Varying a nanobody against PqqD

The target was coenzyme PQQ synthesis protein D (PqqD) from Actinomycetes, possibly a single domain of it: MADIALSPFVTMIESEDGMVFLNQRTGRYWQLNGTGSEVVRLLLSGETVESAASRLQEKYPEASGQAVSDVRTLVRRLQAAKLLAR

The starting binder was a 122-residue nanobody: EVQLVESGGGLVQAGGSLRLFCAASGFTLSNYNVAWLRQAPGKRREWVAMIFYSGRTYYADSVKDRFTISRDNAKNTVSLQMNSLKPEDTAIYFCAALKVSSGIVGEGKVHWGQGTQVTVSS

In silico complex, binder last:
Amino acid sequence: MADIALSPFVTMIESEDGMVFLNQRTGRYWQLNGTGSEVVRLLLSGETVESAASRLQEKYPEASGQAVSDVRTLVRRLQAAKLLAR
Amino acid sequence: EVQLVESGGGLVQAGGSLRLFCAASGFTLSNYNVAWLRQAPGKRREWVAMIFYSGRTYYADSVKDRFTISRDNAKNTVSLQMNSLKPEDTAIYFCAALKVSSGIVGEGKVHWGQGTQVTVSS
Repeated sequence: MADIALSPFVTMIESEDGMVFLNQRTGRYWQLNGTGSEVVRLLLSGETVESAASRLQEKYPEASGQAVSDVRTLVRRLQAAKLLAR
Repeated sequence: EVQLVESGGGLVQAGGSLRLFCAASGFTLSNYNVAWLRQAPGKRREWVAMIFYSGRTYYADSVKDRFTISRDNAKNTVSLQMNSLKPEDTAIYFCAALKVSSGIVGEGKVHWGQGTQVTVSS
């Protein structure tokens, strides 16, 4: 599995309100809500997509039907934006 | 025309204080997260402080307890109060307005100011 890490030119700011990534080279930014921030935190700590999805399913059981797919989609979007590296 | 303009920089003695201002025209800051960043000579731009649209504030460890970011939505400005300044605080300071997204994840443009020079002498 690919290792998930923050790209070298990206500043990450965490808060209760979510997470902000600012790419210092391109000047672009992205933000995540609280749920997306939890996922990224888990992935950056070394968890797999499947493990992160399982933790989301436990925390938000009413929204659990597509957790693995949602986590994969989030990772792909962040990688495409050059915010996460493989 | 959308503009974000920094002011308040200058030369100050170590231990002194400065207040920087970031003023927006052509758009309103109330729905933006606003960050201050700085770039010292030969270094990469680093974040310094951020105020979220909710009003919550966050600081880099190097400036915590010395710098205070605040917003004044009525004046459409964000300010950075810098106390107990040190020579290592010398840099060009930039404000950046980061439009808040309503989705789980969202890309937005950053409106950048031109930068204002802060020089702290010993």

The site centred on the target's strands, from Thr11 to Leu32, with Leu74 and Arg77 on a helix alongside. The nanobody's CDR2 covered target Ile13, Val20 and the acidic loop of Glu16 and Asp17, while CDR3 paired its backbone with target Tyr29, Gln31 and Asn33. Residues are numbered sequentially along each chain, not by an antibody scheme.

All structures and outcomes here were computed, and none was measured. Each candidate was compared with its parent, the best design up to that point.

The first candidate carried Y58N in CDR2, which on this prediction would make binding stronger. Tyr58 had rested against target Ile13, whereas asparagine hydrogen-bonded to the backbone of target Glu14. Binder Phe52 also gained contact with that glutamate, and binder Glu107 bonded to target Trp30. A short amide probably suited the exposed backbone of the strand. This candidate became the parent.

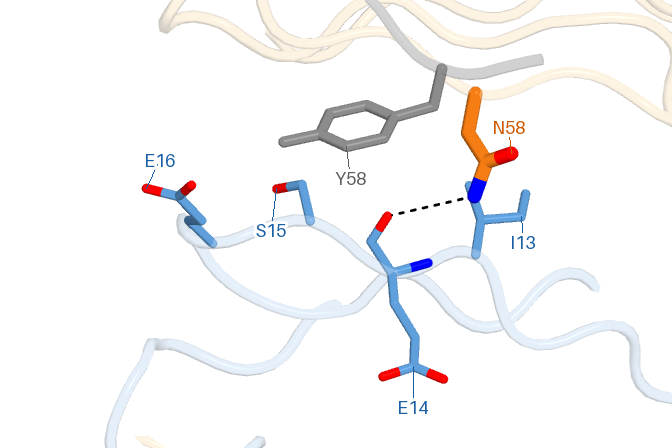
Y58N beside target Ile13 to Glu16, with the old side chain gray, the new one orange and target residues blue. The close-ups each come from a single predicted structure, whose polar contacts are dashed; the text goes by what most predictions agree on, which may be fewer bonds.

What N58D, S102D and E107P produced together was far weaker predicted binding. The model could not place this candidate reliably, so its new contacts were unknown. Ser102 had made no lasting contact, but Asn58 had bonded to target Glu14 and Glu107 to target Trp30. Aspartate lacks the amide's hydrogen-bond donor, and proline can disrupt strand pairing, so either might have contributed. The parent was kept.

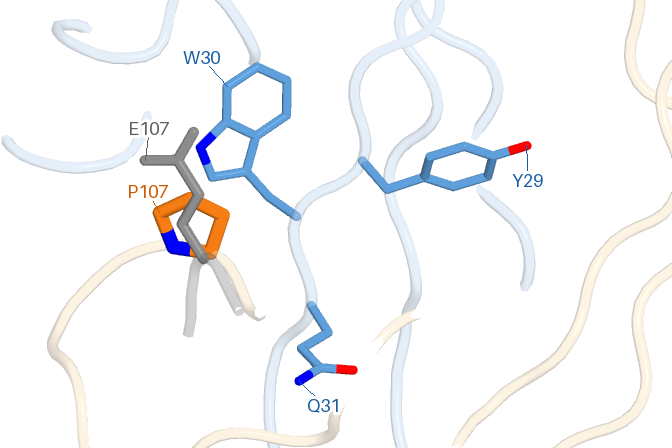
E107P laid onto the parent's pose, near target Tyr29, Trp30 and Gln31.

The combination N33V, Y53H and S54R was a predicted loser for binding, and its position on the target was uncertain. In the parent, binder Asn33 had bonded to target Gln31 and Ser54 to target Asp17, while Tyr53 had no consistent partner. Disturbing those polar contacts was a plausible cause, though no single mutation could be blamed.

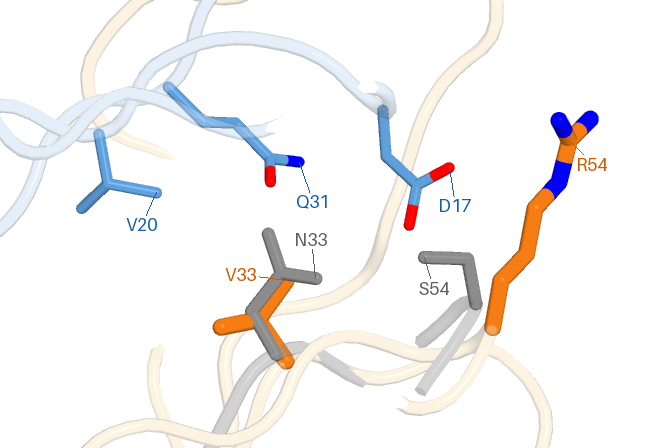
S54R and N33V with target Asp17, Val20 and Gln31.

By the computation, Y53N, S102H and V105K would weaken binding. Again no dependable arrangement emerged. Of the three original residues, only Val105 had held a steady contact, against target Leu32 and Arg77. Lysine there would bring a positive charge close to both a hydrophobic side chain and an arginine, which was probably unfavorable.

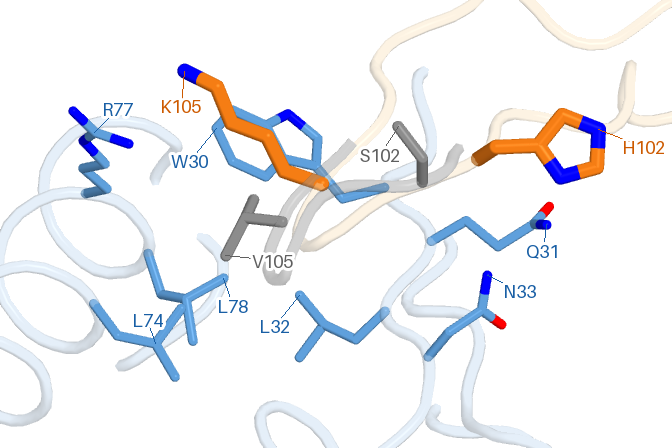
V105K and S102H near target Trp30 to Asn33, Leu74, Arg77 and Leu78.

I104Q, in CDR3, produced essentially unaltered binding in the model. Glutamine kept the backbone hydrogen bond with target Asn33 but lost the isoleucine's packing there, and the binder's own Asn33 lost its bond to target Gln31. The main chain seemed to matter more at position 104 than the exact side chain. The mutation was not carried forward.

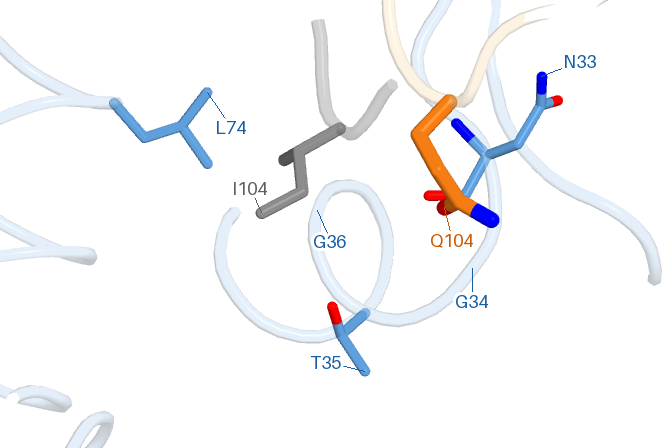
I104Q beside target Asn33 to Gly36 and Leu74.

R56N with L98M came out a winner for predicted binding. Position 56 exchanged a salt bridge with target Glu16 for a hydrogen bond to target Asp17, while Met98 lay against target Tyr29 as leucine had. Binder Phe52 and Trp112 gained contacts with target Asp17 and Leu22, respectively, although binder Asn33 lost its bond to target Gln31. A closer fit of CDR2 to the acidic loop may have helped, but the two effects were not separated. Both mutations passed into the new parent.

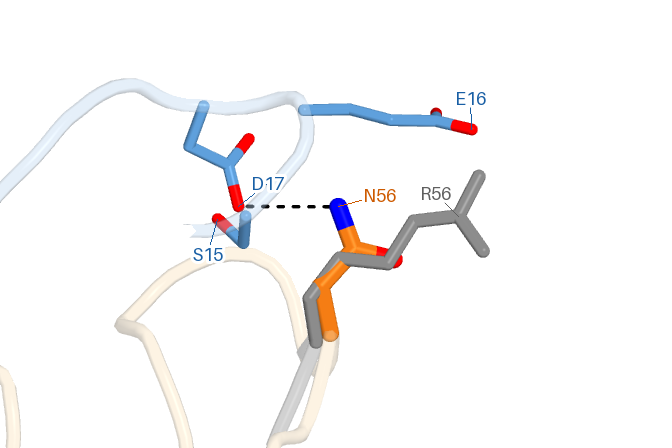
R56N beside target Ser15, Glu16 and Asp17.

On this prediction, G108I would make binding weaker. Isoleucine retained the backbone pairing with target Tyr29 and added side-chain contact with Tyr29, Trp30 and Gln31. Nearby, however, binder Lys99 and Val110 lost backbone hydrogen bonds to target Tyr29 and Gly27. A side chain that branches right beside the backbone may have fitted awkwardly here, so that extra contact did not pay for the disturbance.

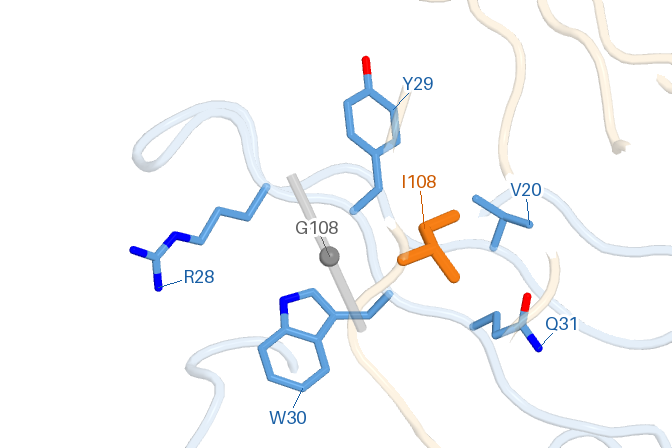
G108I among target Val20 and Arg28 to Gln31.

M98L, S101L and V105A together left modelled binding about the same. Leu98 still met target Tyr29. Where Ser101 had only grazed target Gln31, Leu101 made a backbone hydrogen bond to it and leaned on Tyr29. Position 105 shifted its contact from target Leu32 to Trp30, and binder Trp112 left target Leu22. Gains and losses may have cancelled, or each may have been small. The parent stayed.

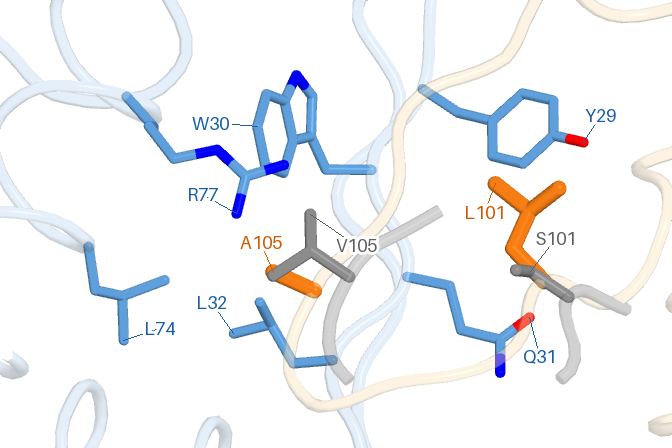
V105A and S101L with target Tyr29 to Leu32, Leu74 and Arg77.

N56R with I104G was neutral for predicted binding. Arg56 recovered its salt bridge with target Glu16, while the contacts of binder positions 52, 53 and 56 with target Asp17 disappeared. Gly104 only brushed target Gln31 to Asn33, without the former backbone bond. The acidic loop apparently accepted either residue at 56, but the contacts did not explain why loosening position 104 cost so little. Neither mutation was kept.

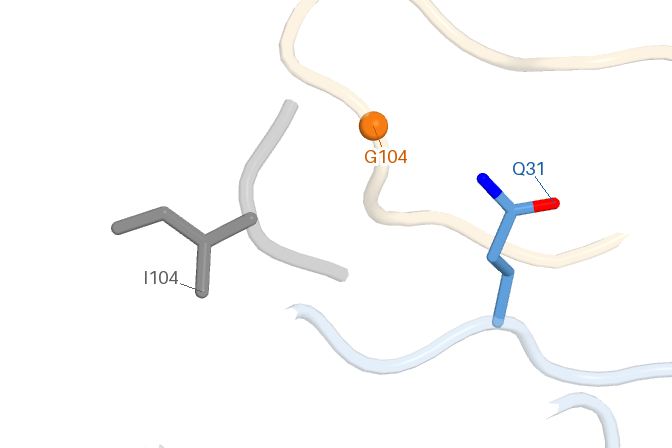
I104G near target Gln31, with the parent laid onto the candidate's pose.

According to the model, N58E and E107L would weaken binding. Glu58 touched target Ile13 but lacked the bond to the Glu14 backbone, and binder Phe52 lost its contact with that residue too. Leu107 stayed against target Trp30 while giving up both the hydrogen bond to it and a salt bridge with target Arg28. Each mutation traded polar bonds for simple contact, probably a poor exchange.

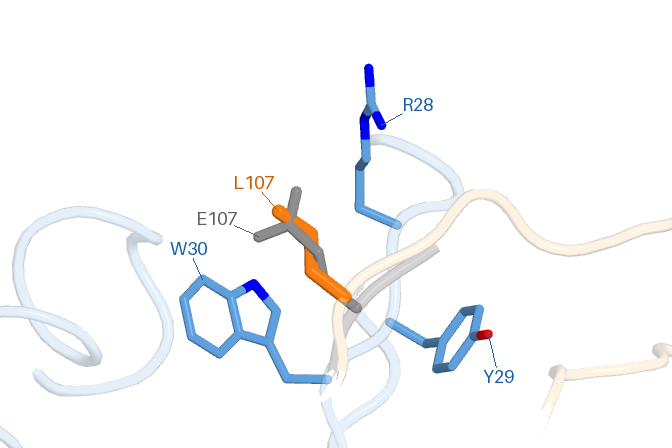
E107L beside target Arg28, Tyr29 and Trp30.

Pairing N33Y with E107L produced weaker computed binding as well. Binder Tyr33 reached target Val20 and bonded to Gln31, both of which the asparagine had scarcely contacted, while binder Tyr53 left target Asp17. Leu107 lost the same polar bonds as before. Two weaker candidates sharing E107L suggested that the glutamate mattered, although neither tested it alone.

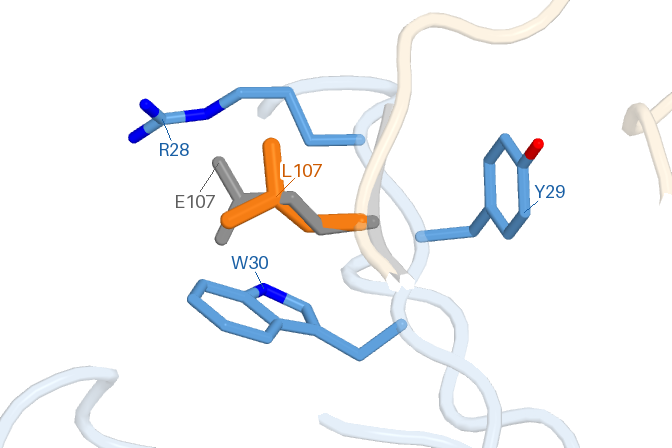
E107L in this candidate, with target Arg28 to Trp30.

S101L alone was neutral for binding in the prediction. Leucine again lay on target Tyr29 and made a backbone bond to Gln31, which serine had hardly reached, and binder Val105 gained contact with target Leu74. The added contacts brought no clear benefit, for no evident reason, and the parent kept Ser101.

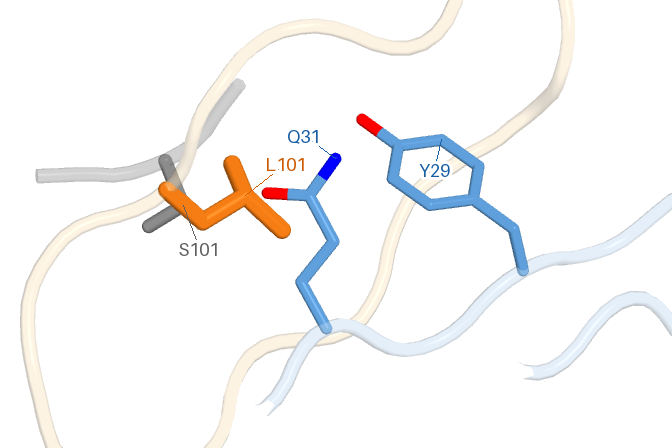
S101L beside target Tyr29 and Gln31.

As modelled, V100A, G108A and K109L would make binding weaker. Position 100 remained at the fringe of target Gln31, and Leu109 lost the lysine's faint contact with target Gly27 to Tyr29. Ala108 kept its backbone pairing and added packing against target Tyr29 and Gln31. Despite some gains elsewhere, binder Lys99 lost its backbone bond to target Tyr29, and Phe52 and Tyr53 left target Asp17. The cost could not be assigned to one mutation.

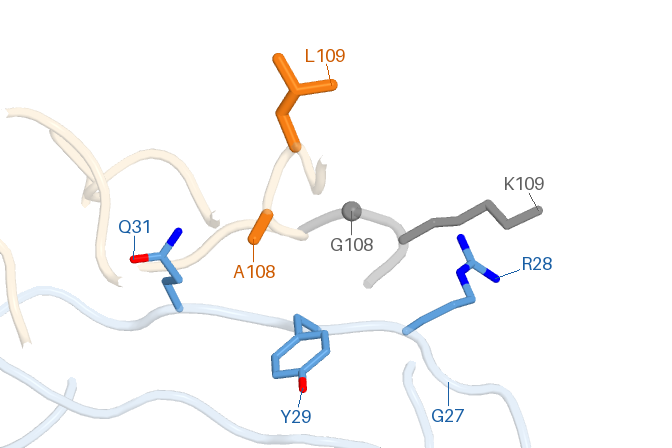
G108A and K109L near target Gly27, Arg28, Tyr29 and Gln31.

What M98L, V105F and G108S produced was tighter predicted binding. In the parent, Val105 had touched only target Leu32. Phe105 spanned target Trp30, Leu32, Leu74, Arg77, Leu78, Ala81 and Leu83, with a backbone hydrogen bond to Arg77. The ring appeared to fill a largely hydrophobic pocket between strand and helix. Ser108 kept the backbone pairing, nestled against target Tyr29 and bonded to Gln31, while Leu98 preserved the contact with Tyr29. Binder Lys99 and Val110 lost the same backbone bonds as with G108I, so those bonds were evidently not essential. All three mutations entered the new parent.

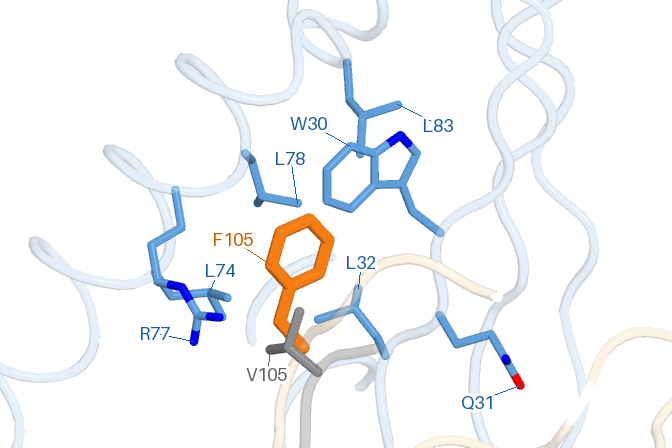
V105F among target Trp30 to Leu32, Leu74, Arg77, Leu78 and Leu83.

The set L98I, V100A and F105V was a heavy loser for predicted binding. Val105 kept the backbone bond to target Arg77 but packed against only Leu32 and Leu78, and neighboring binder Ile104 lost its hold on target Asn33. Ile98 still met target Tyr29 and added Gln31, while position 100 remained marginal. Underfilling the pocket was the likeliest cause, though it was not isolated. The parent was retained.

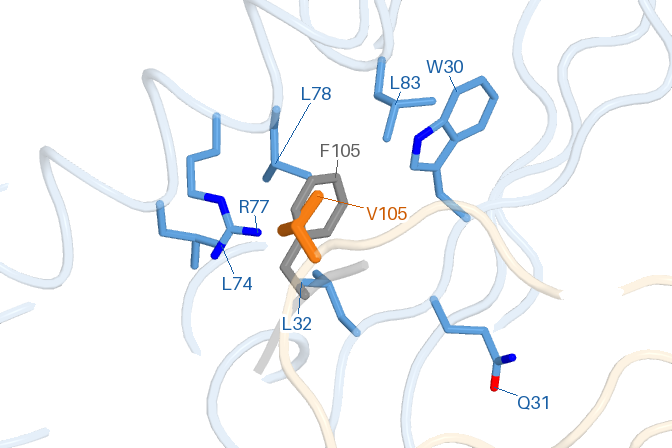
F105V among target Trp30 to Leu32, Leu74, Arg77, Leu78 and Leu83.

On this prediction, Y53S, V100P and S108M would strengthen binding. Met108 gave up the serine's hydrogen bond to target Gln31 but lay across target Val20, Tyr29, Trp30 and Gln31 with its backbone pairing intact. Ser53 and Pro100 made little or no contact. Target Gln31 also lost bonds from binder Asn33 and Lys99 and gained one from the backbone of Ser101. Flexible, unbranched methionine may have fitted where isoleucine had not, and proline may have stiffened the loop. This candidate became the parent.

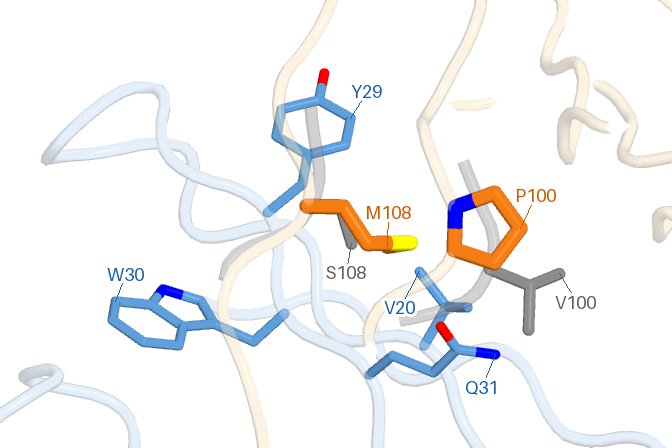
S108M and V100P with target Val20 and Tyr29 to Gln31.

S54I, N58R and P100Y yielded weaker binding in the model. Arg58 reproduced the asparagine's contacts with target Ile13 and Glu14, and Tyr100 pressed more closely on target Gln31 than proline had. Ile54, however, could not make the serine's hydrogen bond to target Asp17, and binder Asn56 lost its bond there too. Depriving that carboxylate of both partners probably hurt.

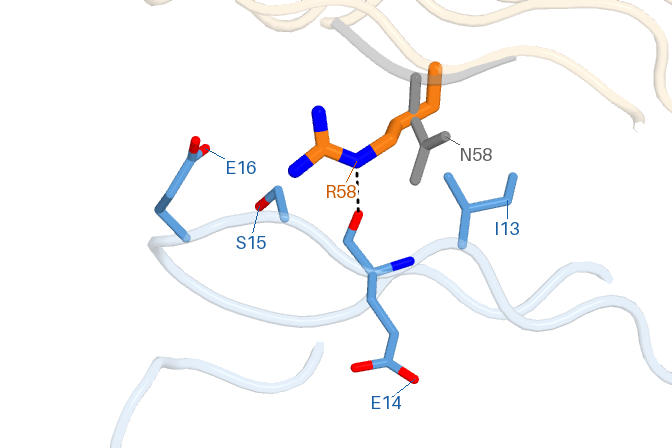
N58R beside target Ile13 to Glu16.

G103L with I104G was a loser for predicted binding by a wide margin. Gly103 had made a backbone bond to target Asn33, whereas leucine found no stable contact. Gly104 kept its backbone bond but lost the packing against target Asn33 and Leu74, and binder Phe105 slipped from target Leu74 and Ala81. Since I104G had been tolerated earlier, albeit in another setting, the loop may have depended on a bend that glycine allowed at 103.

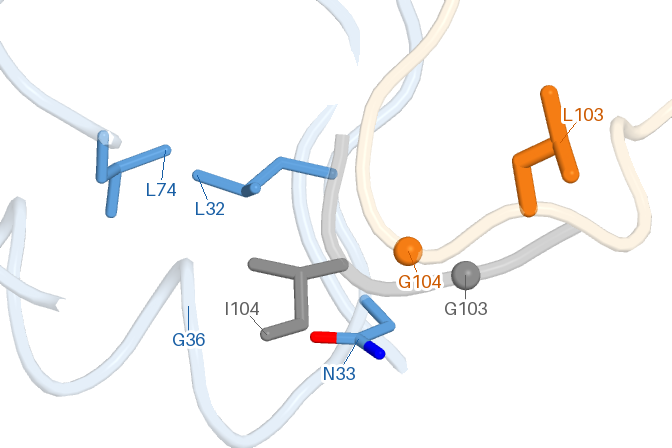
I104G and G103L near target Leu32, Asn33, Gly36 and Leu74.

The best design was therefore the candidate that introduced Y53S, V100P and S108M. Relative to the start it carried Y53S, R56N, Y58N, V100P, V105F and G108M, and it was predicted to bind far better, with a confidently modelled interface. Its sequence was: EVQLVESGGGLVQAGGSLRLFCAASGFTLSNYNVAWLRQAPGKRREWVAMIFSSGNTNYADSVKDRFTISRDNAKNTVSLQMNSLKPEDTAIYFCAALKPSSGIFGEMKVHWGQGTQVTVSS

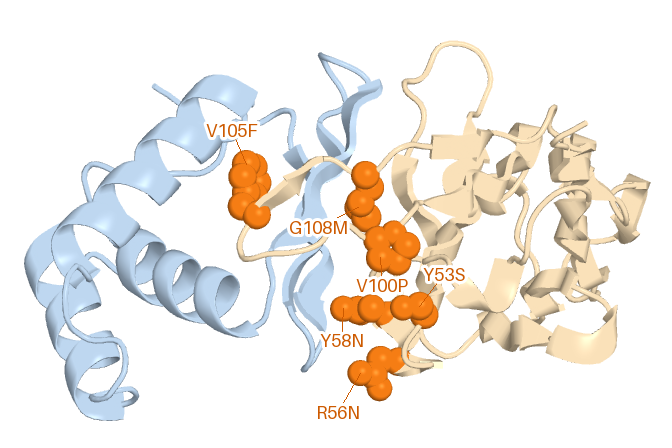
The final complex, with the target pale blue, the binder pale orange and side chains that differ from the start as orange spheres.

Against this target, the predictions favored a CDR3 whose backbone at 104, 106 and 108 paired with target Asn33, Gln31 and Tyr29. Along that stretch they preferred a large aromatic residue at 105 for the pocket, glutamate at 107 beside target Arg28 and Trp30, a flexible side chain such as methionine at 108, and glycine at 103. In CDR2 they favored small hydrogen-bond donors at 54 and 58, and less strictly at 56, facing target Asp17 and the Glu14 backbone. Binder Trp47, Met50 and Phe52 covered the patch around target Ile13 but were never varied.

The predictions disfavored isoleucine at 108 and, on the less direct evidence of combined mutations, lysine at 105, acidic residues at 58, bulk at 54 or 103, and loss of the glutamate at 107.